User: How can a nanobody grip a helical surface where exposed hydrophobic side chains lie among polar and charged ones? The target is a Pseudomonas short-chain dehydrogenase, possibly just one domain of it.

Target: MSSHISMTHNEHSIPVLLVSSEAPLDVLHSSAASRFLAVTQMMESLASLDISSAKGADVQQLAHAAAMLLRDGCDVMDVLGRQIRLRV

Starting nanobody: EVQLVESGGGLVQAGGSLRLSCAASGFTFSEFFMYWYRQAPGKQRVVVASITKDGSALYSNSVKGRFTISRDNAKNTVYLQMNSLKPEDTAVYYCARFSAGGDYAGLHWGQGTQVTVSS

The predicted pose of the binder on its target:
Amino acid sequence: MSSHISMTHNEHSIPVLLVSSEAPLDVLHSSAASRFLAVTQMMESLASLDISSAKGADVQQLAHAAAMLLRDGCDVMDVLGRQIRLRV
Amino acid sequence: EVQLVESGGGLVQAGGSLRLSCAASGFTFSEFFMYWYRQAPGKQRVVVASITKDGSALYSNSVKGRFTISRDNAKNTVYLQMNSLKPEDTAVYYCARFSAGGDYAGLHWGQGTQVTVSS
């Protein structure tokens, strides 16, 4: 089993973004949870602001940032789930 | 290391004004949207204002028309001018940066500065 697992959003055949499969389980969990919390706070903040004057490009940039964090969080969660199963 | 240091808080009478400052370091300040949040006792931390890298500002309805967010990219500083203060504005005010990447992905907060508005 590889000690590192590629993230979903590598753009080339050479993987650049990796998750350590040998990281402690609590580190994997906190790394994913913090990304989900950050997106949650960003979405709650956007919902609380008056966005009637916001530029569409700025909103799209925030949506892109959220998508990257969610994909990274999901990829880390997949590694965590794999590691939990391997202990059985 | 990303650092955000708020200052300018204090005790003020209702109807008064305060100006908060947030000194930023450890990142390319001009590339990021910046935010002010506040947390009243026993409540969740909520956003009150945002400013884009170009200086465009958004406000919550609770502070719109009374608060003004601004930035000085040359000084790596974001400001919150608070006018017509009300007792319900009493809170710890936090400067924040949001990032999708790098070692400090997600929200980064300062330590906060206390604002207390007395009647």

Model: It must cover the greasy patches without stranding polar groups away from water or a partner. The structures here are computed, and each change in binding is a model's estimate rather than a measurement. Numbering runs sequentially along each chain, with no antibody scheme. Each candidate is compared with the working design, the best so far.

User: Explain what the nanobody swaps Phe98→Val and Gly106→Phe do together.

Model: They are predicted to impair binding severely. In the CDR3 loop, Phe98 rests against the target's Ala38, Met42 and Leu69, while Gly106 grazes Ala38 and Leu69. The candidate cannot be placed reliably. Lost hydrophobic cover or new crowding could be responsible, but the two swaps cannot be separated.

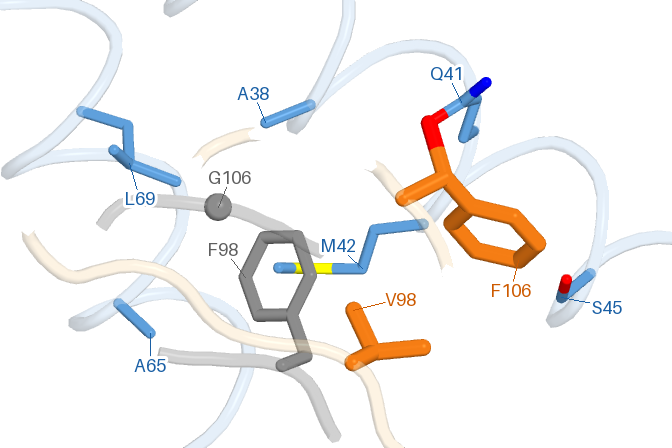
Phe98→Val and Gly106→Phe, old side chains gray and new ones orange, with target residues including Ala38, Met42 and Leu69 in blue. These views use one predicted model apiece and draw its polar contacts as dashes; the description keeps to bonds found in a majority of the models.

User: After Tyr59→Asn, does the nanobody bind more or less avidly?

Model: Apparently neither; predicted binding looks unchanged. This CDR2 position hydrogen-bonds to the target's Asp50 backbone to backbone, which asparagine also manages. Neighbouring Leu58 loses contact with the target's Ile51, and the swap is not kept.

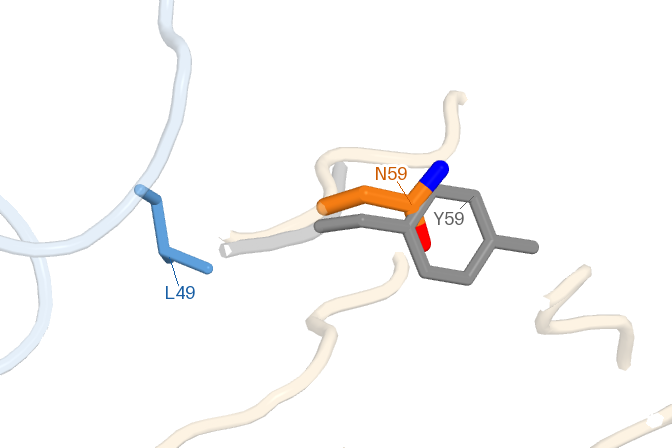
Tyr59→Asn beside the target's Leu49.

User: Pick the word for binding with Tyr35→Asp: stronger or weaker?

Model: Far weaker, by prediction. Tyr35, in CDR1, only brushes the target's Leu62, and the candidate has no dependable pose, so contacts explain little. Trading an aromatic ring for a charge may be costly in a sheltered spot.

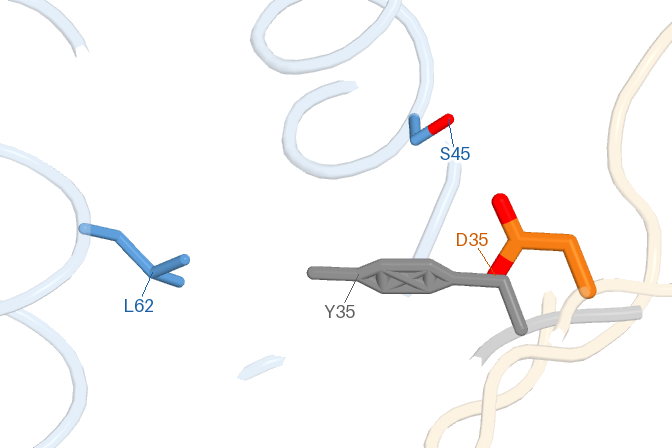
Tyr35→Asp with the target's Ser45 and Leu62.

User: Which direction does affinity move with Tyr35→Ile plus Leu107→Ser?

Model: Steeply downward in the model. Beforehand, Tyr35 skims the target's Leu62 and Leu107 lies against its Gln41; afterward, the arrangement is uncertain. Both swaps shrink a side chain, and either could be at fault. The starting nanobody remains the working design.

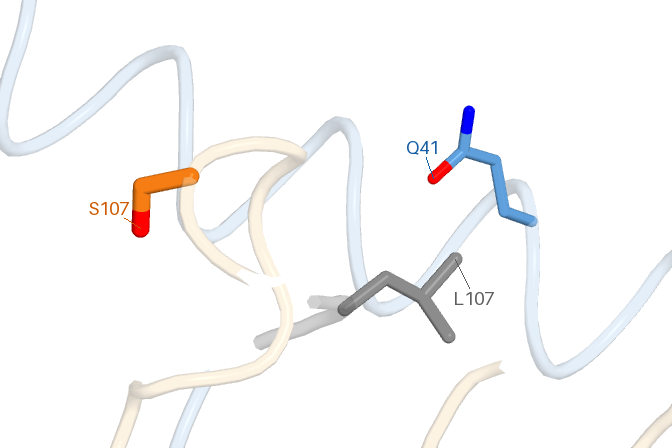
Leu107→Ser by the target's Gln41, with the variant laid onto the earlier design's pose.

User: What does Tyr59→His do to binding?

Model: It leaves predicted binding about the same. The backbone bond to the target's Asp50 survives. The binder's Lys64 gains packing against that aspartate, while its Phe33 loses packing against the target's Asp58. Tyrosine stays.

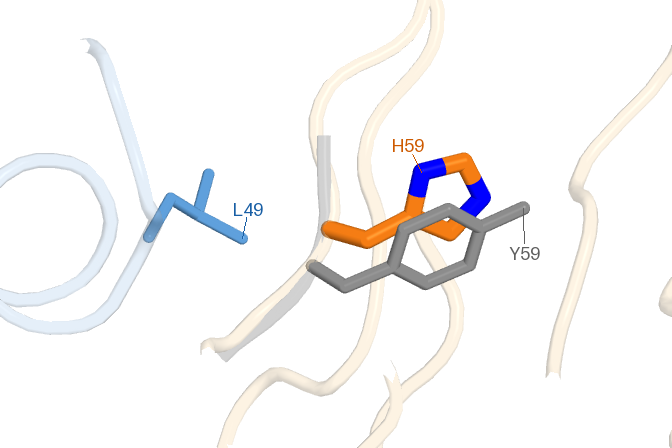
Tyr59→His next to the target's Leu49.

User: With Lys53→His, is the target bound more or less avidly?

Model: Neither, the prediction suggests. The binder's Lys53 only just reaches the target's Gln61, and histidine makes glancing contact with Gln61 and Asp58. Neither forms a firm interaction, which may explain the tie. Lysine is retained.

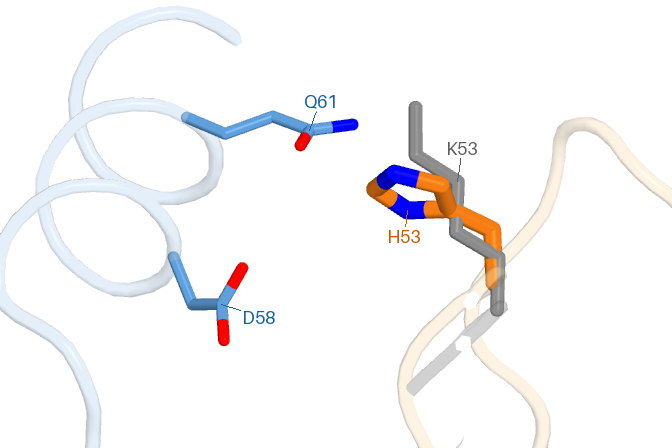
Lys53→His with the target's Asp58 and Gln61.

User: Stronger or weaker with Tyr59→Trp?

Model: Weaker, as modelled. No trustworthy pose emerges, so the fate of the backbone bond to the target's Asp50 is unknown. Since asparagine and histidine are tolerated, tryptophan's double ring may simply be too bulky.

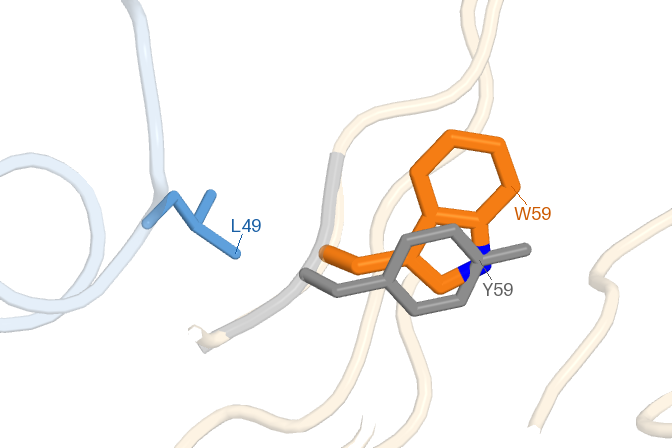
Tyr59→Trp near the target's Leu49.

User: Where does affinity go with Leu107→Gln?

Model: Downward, in the prediction. Leucine leans on the target's Gln41, whereas the glutamine candidate cannot be positioned with confidence. A polar residue can still offer methylene groups for packing, so a nonpolar partner plausibly suits it. Leucine stays.

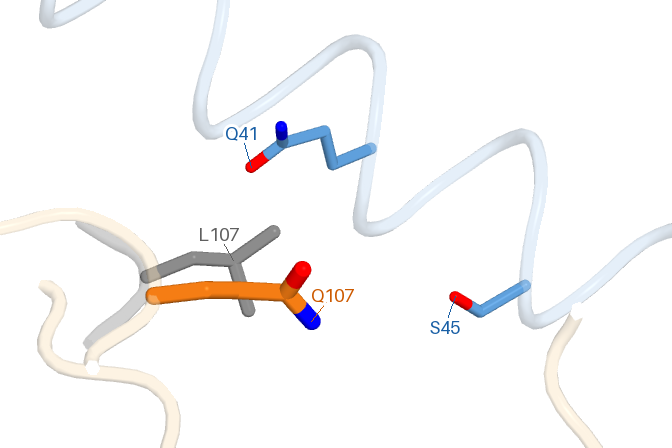
Leu107→Gln with the target's Gln41 and Ser45.

User: Explain the effect of Gly102→Arg.

Model: It enhances predicted binding. Glycine has no lasting contact, but arginine reaches from CDR3 to pack against the target's Leu17 and Asp72, forming a salt bridge with the latter. Its backbone hydrogen-bonds to the target's Arg35, and the binder's Lys64 gains packing against the target's Asp50. Replacing flexible glycine may steady the loop as well as extend the interface. Arg102 enters the working design.

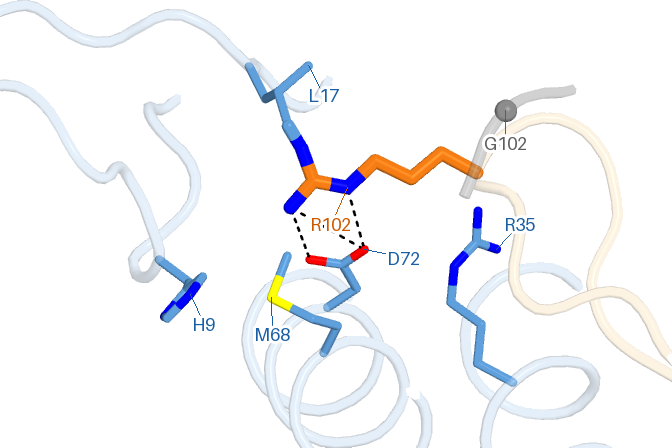
Gly102→Arg among the target's Leu17, Arg35 and Asp72.

User: After Phe98→Ile, is binding more or less avid?

Model: Less avid, it seems from the model. Isoleucine keeps contact with the target's Met42 and picks up Gln41, but gives up Ala38 and Leu69. The binder's Ala100 also loses Leu69. New contacts elsewhere, including hydrogen bonds to the target's Asp58 and Gln61, apparently do not compensate. The broad ring probably spans this hydrophobic patch better, and it stays.

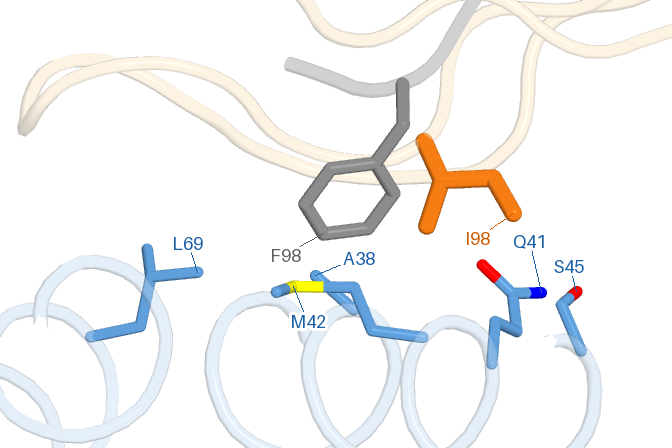
Phe98→Ile with the target's Ala38, Gln41, Met42 and Leu69.

User: Which word fits Asp54→Ser, stronger or weaker?

Model: Stronger, by prediction. Asp54 forms a salt bridge with the target's Lys55 in the starting complex, but has no stable partner in the working design. Serine hydrogen-bonds to the target's Asp58, as the binder's Thr52 now does too. The binder's Ala57 backbone gains a bond to the target's Ser53, while the binder's Ser56 loses one to Lys55. A neutral hydroxyl likely suits Asp58 better than another negative charge. Ser54 is carried forward.

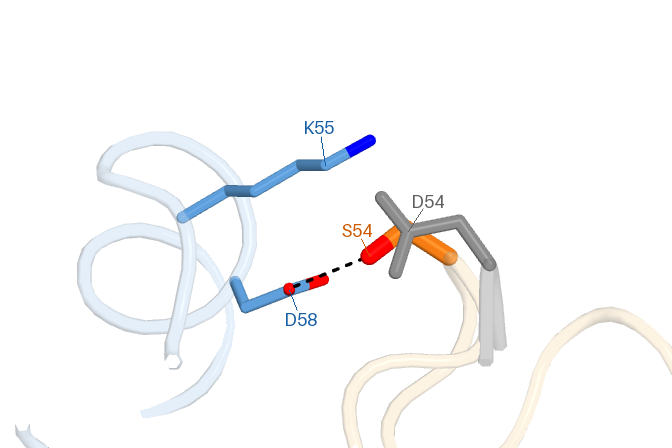
Asp54→Ser by the target's Lys55 and Asp58, with the old binder laid onto the new pose.

User: Which way does affinity move with Lys53→Ser and Ala105→Pro?

Model: Upward, as computed. The binder's new Ser53 hydrogen-bonds to the target's Gln61, which lysine only grazes. Pro105 settles against the target's Arg35, where alanine makes only faint contact. A short hydroxyl may fit better and proline may stiffen CDR3, but neither swap can be credited alone. Both join the working design.

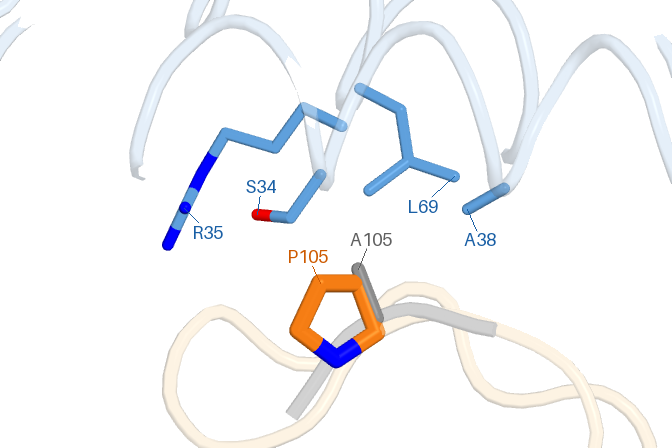
Ala105→Pro with the target's Ser34, Arg35, Ala38 and Leu69.

User: What do Ser50→Leu and Pro105→Asn do to binding?

Model: They impair it greatly in the model. Leu50 makes fuller contact with the target's Leu49 than serine does, but Asn105 loses proline's hold on the target's Arg35. The binder's Phe98 and Ala100 also part from the target's Leu69 and Ala65, respectively, and Ser56 loses its bond to the target's Ser53 backbone. Despite new contacts with the target's His9 and Ser45, the hydrophobic fit seems loosened, through either swap or both. Neither is kept.

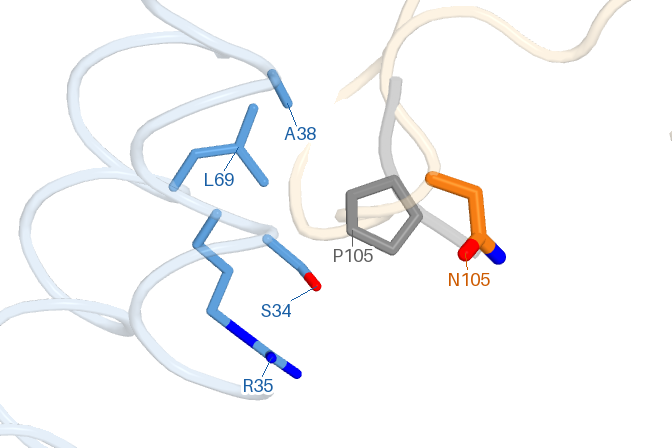
Pro105→Asn near the target's Ser34, Arg35 and Ala38.

User: More or less avid after Tyr59→Val with Gly106→Arg?

Model: Less avid, the prediction suggests. Val59 keeps the backbone bond to the target's Asp50. Gly106 skims the target's Ala38 and Gln41, and arginine merely brushes Ala38. The binder's Phe98 trades Ala38 and Leu69 for Gln41, and its Ala100 loses Ala65, though its Arg102 gains the target's Met68. Arginine at 106 might disturb CDR3, but valine cannot be ruled out. The working design stands.

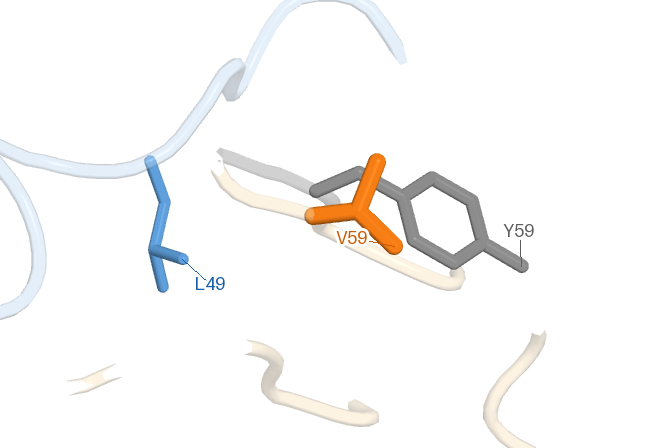
Tyr59→Val alongside the target's Leu49.

User: Is binding stronger or weaker with Arg102→Tyr?

Model: Neither; it is predicted to be about equal. Tyrosine gives up the salt bridge and the packing against the target's Leu17 and Asp72, yet keeps the backbone bond to its Arg35. The advantage over glycine may therefore owe more to that bond or a steadier loop than to charge. Arginine remains.

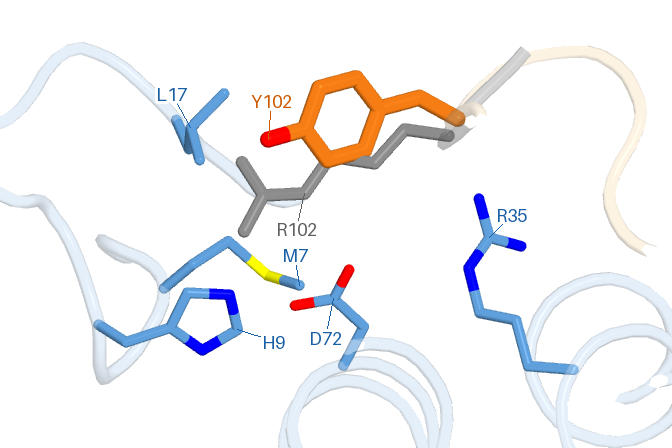
Arg102→Tyr among the target's His9, Leu17, Arg35 and Asp72.

User: In which direction does Phe33→Tyr take affinity?

Model: Downward, by prediction. Phe33, in CDR1, lies across the target's Asp58, Gln61 and Leu62. Tyrosine keeps Leu62 and hydrogen-bonds to Gln61, but the pose shifts. Although other contacts form, the binder's Glu31 and Ser53 lose their bonds to Gln61, and its Thr52 loses one to Asp58. The added hydroxyl seems to disrupt an existing network, so phenylalanine stays.

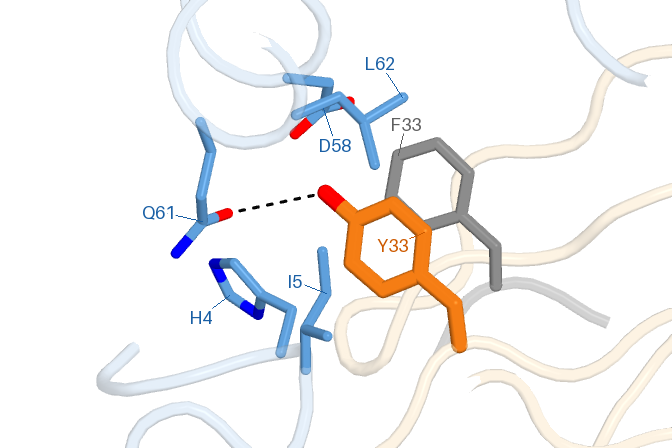
Phe33→Tyr with the target's Asp58, Gln61 and Leu62.

User: Which design ranks highest overall?

Model: The one carrying Lys53→Ser, Asp54→Ser, Gly102→Arg and Ala105→Pro. Its predicted binding is far better than the starting nanobody's, with moderate confidence in the modelled interface.

Its sequence: EVQLVESGGGLVQAGGSLRLSCAASGFTFSEFFMYWYRQAPGKQRVVVASITSSGSALYSNSVKGRFTISRDNAKNTVYLQMNSLKPEDTAVYYCARFSAGRDYPGLHWGQGTQVTVSS

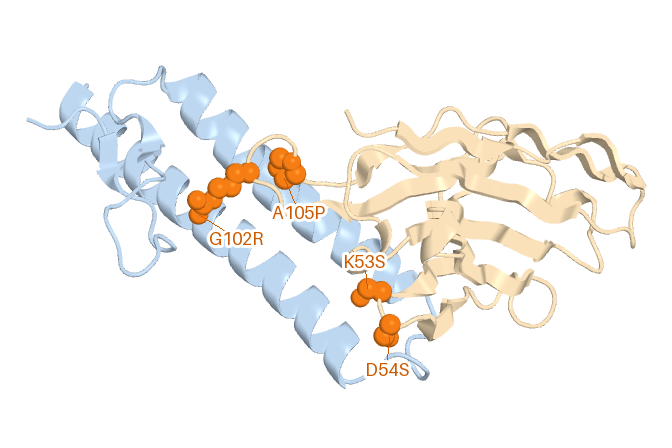
The whole final complex, target pale blue and binder pale orange, with side chains that differ from the start as orange spheres.

User: What does this target want from a binder?

Model: The predictions favor phenylalanine at binder positions 33 and 98, the first over the target's Asp58, Gln61 and Leu62, the second over its Ala38, Met42 and Leu69. Leucine suits position 107, and the binder's Val47, Leu58 and Ala100 add nonpolar cover, though none of those three is varied.

Facing the target's Asp58 and Gln61, they favor small hydroxyl side chains, most clearly the binder's Ser54. Its Ser53 and Pro105 are supported only as a pair. Backbone hydrogen bonds engage binder position 59, where tyrosine, asparagine or histidine serves, and 102, where arginine or tyrosine does.

In the binder, they argue against tyrosine at 33, aspartate at 35, tryptophan at 59, isoleucine at 98 and glutamine at 107. Bulk at 50 or 106 also looks risky, although that evidence comes only from paired swaps.